Substitutions in an antibody Fv against a YkgJ family protein

The target was a bacterial YkgJ family cysteine cluster protein. The site on it combined a helical stretch with neighbouring loops, and the binder was an antibody Fv made of heavy (HC) and light (LC) chain variable domains.

Target sequence: MKHTLCHRSELDDTRTWHRFHKGMCDECHACCCTMPVEVWLPDLIRMGLVDEFEAEGPAKQIAKRLTQARVVDQFNHASGVFILARRANGDCIYLTRDTRRCSIYEQRPQTCRNHPQKGPRPGFCAFRSKRTDTSPAED

Starting design: VH: QVQLQQWGAGLLKPSETLSLTCAVYGGSFSGYYWSWIRQPPGKGLEWIGEIYHDGSTNYNPSLKSRVTMSVDTSKNQFSLKVSSVTAADTAVYFCARFGEYDQDKDVWGKGTTVTVSS VL: QSVLTQPPSASGTPGQRVSISCSGSSSYSRAGFVWWYQQLPGTAPKLLIFENNNRPSGVPDRFSGSKSGTSASLAISGLRSEDEADYYCAALNVRTVSWVFGTGTKVTVL

All structures and outcomes here were computed, and none was measured. Residues are numbered sequentially along each chain, not by an antibody scheme.

In the starting model, target Arg70 lay against HC Tyr33 and HC Tyr101 and formed a salt bridge with HC Glu50. Target Arg97 paired with HC Asp102 and LC Glu51, and the latter also reached target Arg87. LC Phe33 covered target Ile93 and Tyr94, while CDR-L3 ran along the target helix bearing Arg65, Gln68 and Ala69. A script chose the substitutions, and each step was made on the running best and compared with it.

1. HC p.Phe98Leu increased predicted affinity and became the running best. Neither the phenylalanine nor the smaller leucine at this CDR-H3 position kept up any contact with the target. Nearby, however, HC Glu100 gained a salt bridge to target Arg70. The effect was therefore probably indirect, perhaps through a change in how the loop settled.

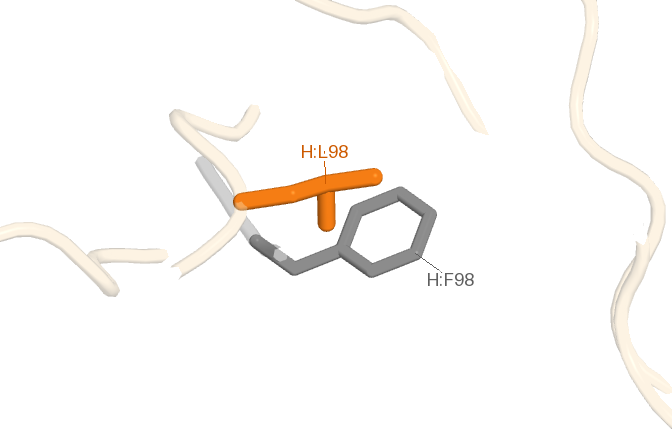
HC p.Phe98Leu is shown with the old side chain in gray and the new in orange; target residues, blue in the close-ups, are too distant to appear here. Throughout, dashed lines are the polar contacts of just the one model drawn; the text follows the consensus of the predictions, so the two can differ.

2. With LC p.Glu51Trp/p.Leu92Val, predicted affinity decreased sharply, and the pair was discarded. LC Glu51 in CDR-L2 had bridged target Arg87 and Arg97, and LC Leu92 in CDR-L3 had rested against target Ala69 and Arg70. The variant could not be placed reliably on the target, so its contacts were unknown. Putting a bulky, neutral ring where an acid had met arginines was a plausible cost, but shortening the leucine may also have mattered.

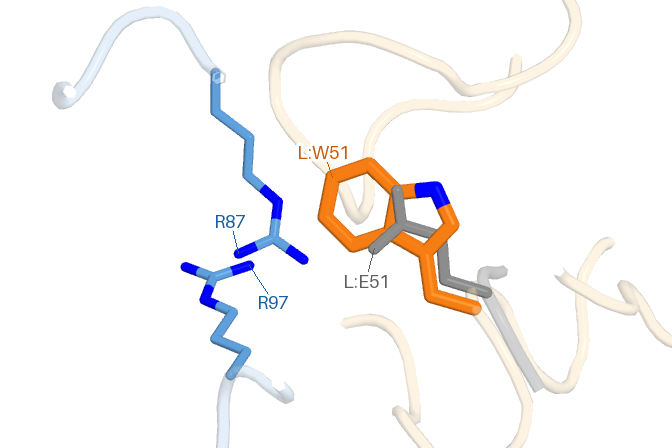
LC p.Glu51Trp is shown with target Arg87 and Arg97.

3. LC p.Val97Trp brought a large decrease in predicted affinity and was not kept. The CDR-L3 valine had sat against target Gln68 in the helix. The tryptophan instead met target Phe20, Gln117 and Gly123, with the whole Fv docked differently. This suggested that the large ring fitted poorly in the original arrangement.

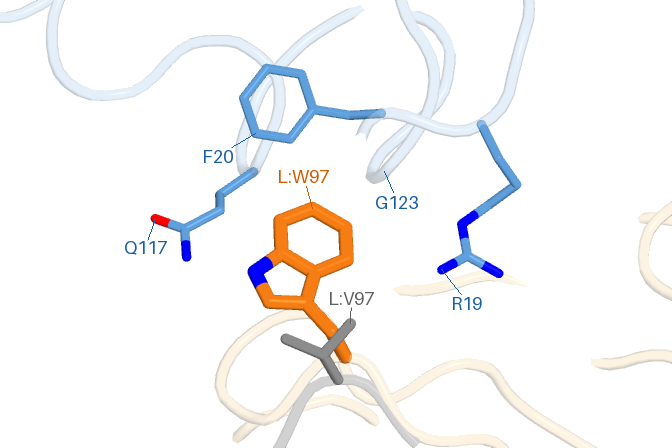
LC p.Val97Trp is shown with target Arg19, Phe20, Gln117 and Gly123, the old binder overlaid on the new pose.

4. Predicted affinity was essentially unchanged by LC p.Phe33Met/p.Glu51Asp, so the running best stayed. In CDR-L1, methionine covered target Ile93 and Tyr94 as phenylalanine had, consistent with a patch that accepts either hydrophobic side chain. The shorter acid at LC position 51 held target Arg87 but no longer paired with Arg97, and HC Tyr101 lost its backbone hydrogen bond to that same Arg97. Either these losses cost little or the methionine offset them.

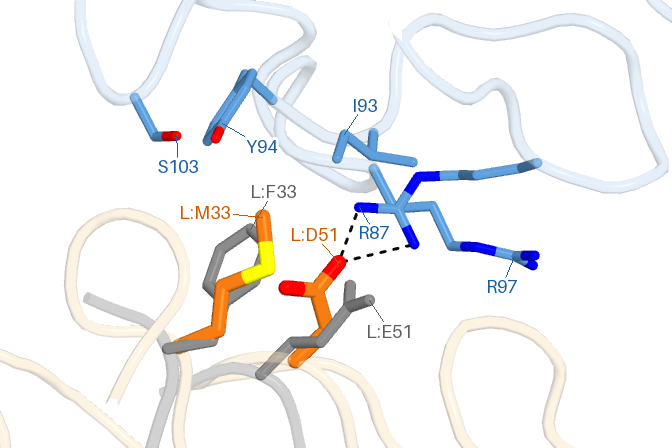
LC p.Phe33Met/p.Glu51Asp is shown with target Arg87, Ile93, Tyr94, Arg97 and Ser103.

5. LC p.Arg95Ser decreased predicted affinity and was set aside. The CDR-L3 arginine had formed a salt bridge with target Asp51, whereas the short, neutral serine only grazed target Arg65. Giving up a charge pair with nothing in return was the likely cause.

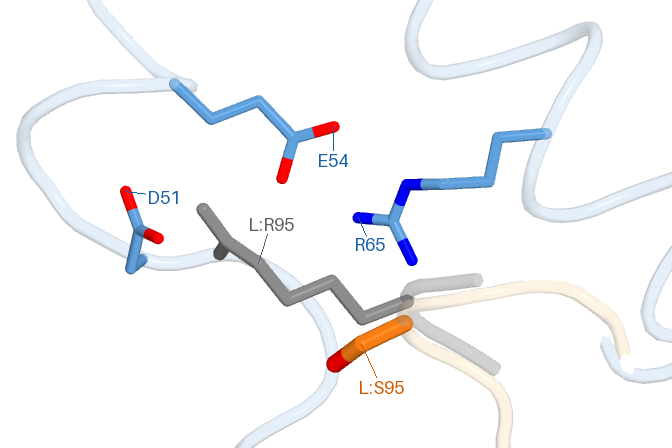
LC p.Arg95Ser is shown with target Asp51, Glu54 and Arg65.

6. After LC p.Val97Gln/p.Trp99Tyr, predicted affinity decreased steeply, and neither substitution was retained. In CDR-L3, Val97 had leaned on target Gln68, while Trp99 had only brushed target Arg70. No dependable model of the new complex emerged. A polar glutamine may have suited the helix face poorly, or the tryptophan may have supported the loop, but this step could not separate those ideas.

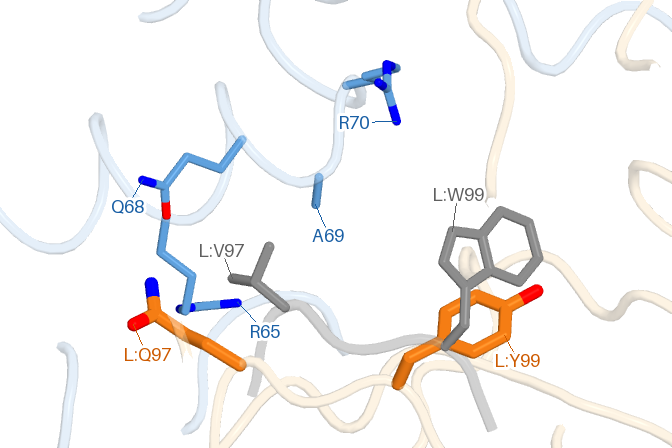
LC p.Val97Gln/p.Trp99Tyr is shown with target Arg65, Gln68, Ala69 and Arg70.

7. LC p.Glu51Asp/p.Val97Ile led to a decrease in predicted affinity, leaving the running best in place. Aspartate again paired with target Arg87 but not Arg97. Isoleucine extended the valine's contact with target Gln68 to Arg65 and Ala69. Elsewhere, HC Asp102 came against target Arg87, and LC Arg95 gained a salt bridge to target Glu54 while approaching the like-charged target Arg65. That repulsion or the lost Arg97 pairing may have outweighed the gains, although the same aspartate had been tolerated in step 4.

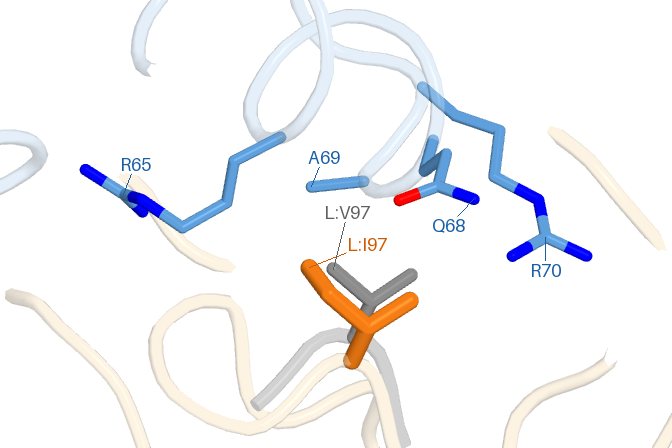
LC p.Val97Ile is shown with target Arg65, Gln68, Ala69 and Arg70.

8. HC p.Tyr33Lys left predicted affinity about level and was not adopted. The CDR-H1 tyrosine had lain against target Arg70, while the lysine hydrogen-bonded to the backbone of target Gln68. HC Tyr101 gained contact with target Ala69, and HC Asp102 met target Arg87 and hydrogen-bonded to the backbone of target Ala88. In exchange, HC Glu50 lost its salt bridge to target Arg70, and HC Tyr101 its backbone bond to target Arg97. The gains and losses appeared to cancel.

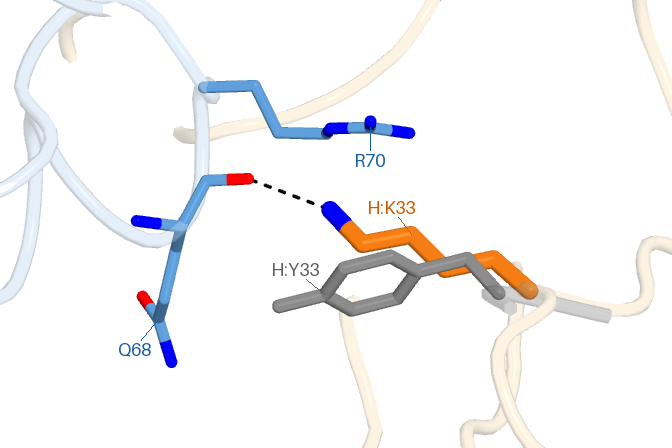
HC p.Tyr33Lys is shown with target Gln68 and Arg70.

9. For HC p.Asn58Asp/LC p.Asn53Asp, the decrease in predicted affinity was large, and the pair was dropped. HC position 58 in CDR-H2 skimmed target Gln68 both before and after. LC position 53 in CDR-L2 lost a faint contact with target Asp98. A new acid near that aspartate could have been repelled, but such marginal contacts did not explain the size of the effect.

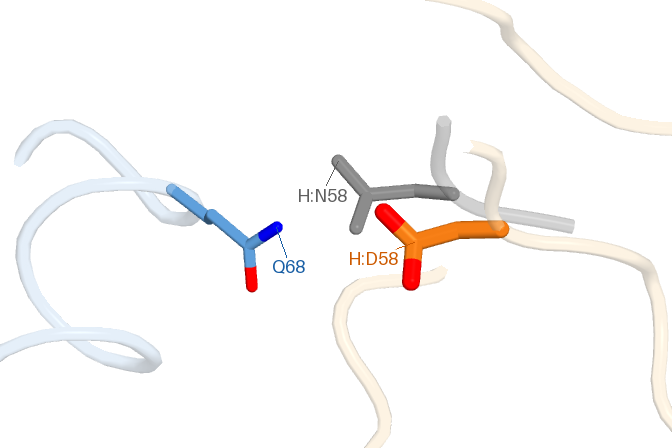
HC p.Asn58Asp is shown with target Gln68.

10. Under LC p.Arg95Leu, predicted affinity decreased, and the running best was unchanged. The salt bridge to target Asp51 gave way to glancing contact with target Leu49 and Arg65. HC Tyr101 also lost its backbone bond to target Arg97, and LC Phe33 slipped off target Ile93. Like serine in step 5, leucine apparently could not by itself make up for the missing charge pair.

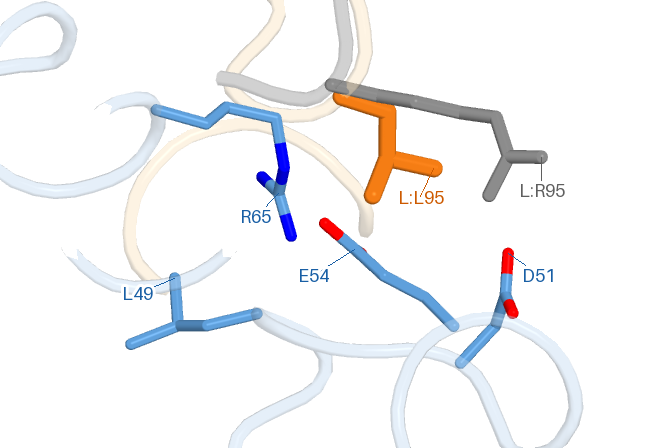
LC p.Arg95Leu is shown with target Leu49, Asp51, Glu54 and Arg65.

11. HC p.Tyr33Glu/LC p.Phe50Gln decreased predicted affinity and was not carried forward. The glutamate stayed against target Arg70 and added a salt bridge to it. At LC position 50, in the framework, phenylalanine had pressed against target Arg97, which glutamine hardly reached. Aromatic rings suit the flat, charged end of arginine, so losing one or both rings may have cost more than the salt bridge supplied.

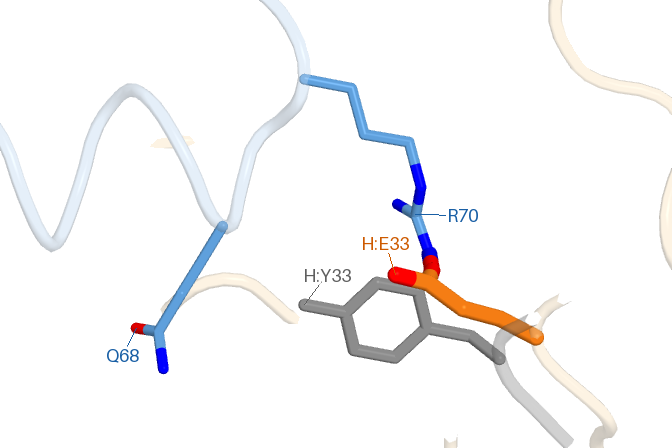
HC p.Tyr33Glu is shown with target Gln68 and Arg70.

12. With HC p.Glu100Leu/LC p.Arg95Ser, predicted affinity increased, and the pair entered the running best. In CDR-H3, leucine replaced the glutamate's salt bridge to target Arg70 with packing against the same residue. The serine again gave up target Asp51 and only grazed target Arg65. Because that serine alone had been unfavourable on the same background in step 5, the comparison credited the leucine, at least alongside serine. Target Arg70 already had HC Glu50 as a charge partner, and may have gained more from nonpolar cover than from another acid.

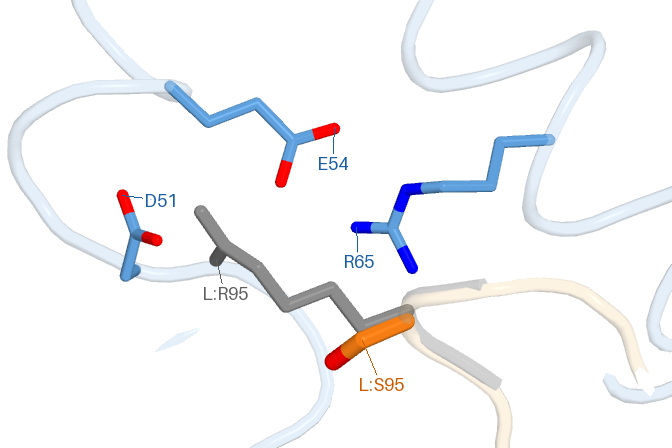
LC p.Arg95Ser is shown with target Asp51, Glu54 and Arg65.

13. LC p.Asn93Asp made no appreciable difference to predicted affinity and was left out. Neither the amide nor the acid at this CDR-L3 position engaged the target consistently, which fitted the neutral result.

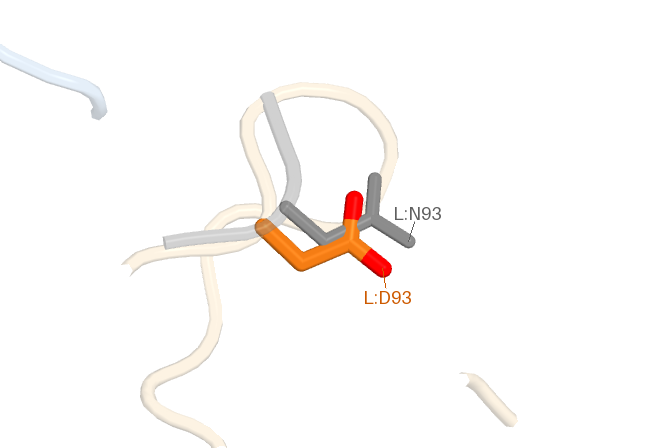
LC p.Asn93Asp is shown with no target residue near enough to draw.

14. Following HC p.Tyr52Asn, predicted affinity held roughly steady, and the running best was retained. This CDR-H2 position made no lasting target contact with either side chain, so the ring seemed to contribute little to the interface.

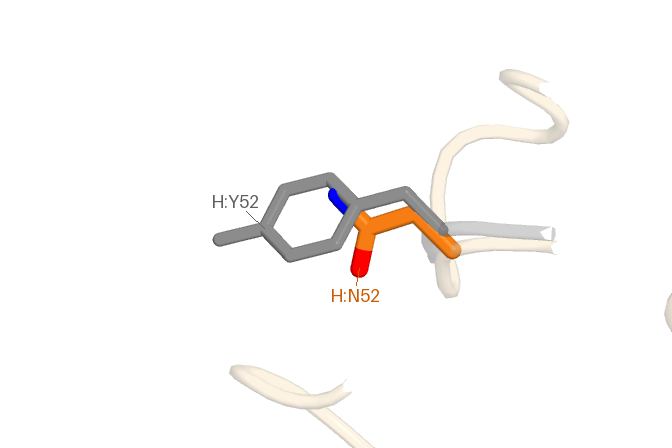
HC p.Tyr52Asn is shown with no target residue within drawing range.

The best design overall came from step 12 and carried HC p.Phe98Leu/p.Glu100Leu and LC p.Arg95Ser. Its predicted affinity showed a large increase over the start, and its interface was modelled with confidence.

Final design: VH: QVQLQQWGAGLLKPSETLSLTCAVYGGSFSGYYWSWIRQPPGKGLEWIGEIYHDGSTNYNPSLKSRVTMSVDTSKNQFSLKVSSVTAADTAVYFCARLGLYDQDKDVWGKGTTVTVSS VL: QSVLTQPPSASGTPGQRVSISCSGSSSYSRAGFVWWYQQLPGTAPKLLIFENNNRPSGVPDRFSGSKSGTSASLAISGLRSEDEADYYCAALNVSTVSWVFGTGTKVTVL

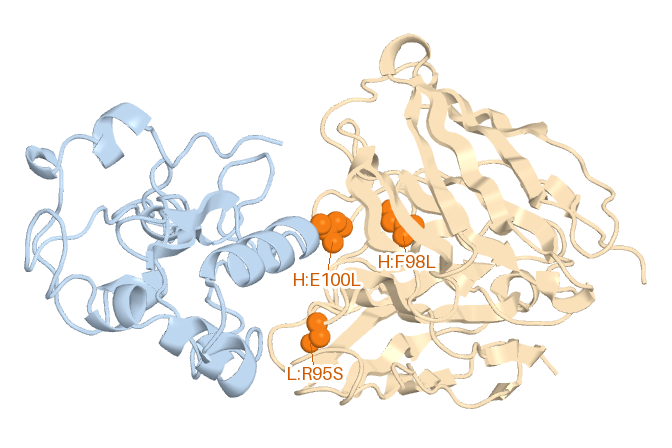
The whole final complex is shown with the target in pale blue, the binder in pale orange and the side chains that differ from the start as orange spheres.

The predictions favoured a binder that surrounded the target's arginines with both charge and packing. For target Arg70, that meant an acid at HC Glu50 and aromatic or aliphatic cover from HC Tyr33, Leu100 and Tyr101, although lysine was tolerated at HC position 33. Leucine at HC position 98 seemed to help indirectly. For target Arg87 and Arg97, it meant an acid long enough to span them, LC Glu51, with LC Phe50 and Asn54 lying against Arg97.

Target Ile93 and Tyr94 suited a hydrophobic side chain at LC position 33, and the helix around target Ala69 suited the aliphatic LC Leu92, Val94 and Val97. Every variant that replaced LC Val97 had lower predicted affinity, though only tryptophan was tested alone. The predictions also argued against removing LC Arg95 without a compensating change, and against adding acids together at HC position 58 and LC position 53. On the evidence of paired substitutions only, they disfavoured giving up the acid at LC position 51 or the ring at LC position 50.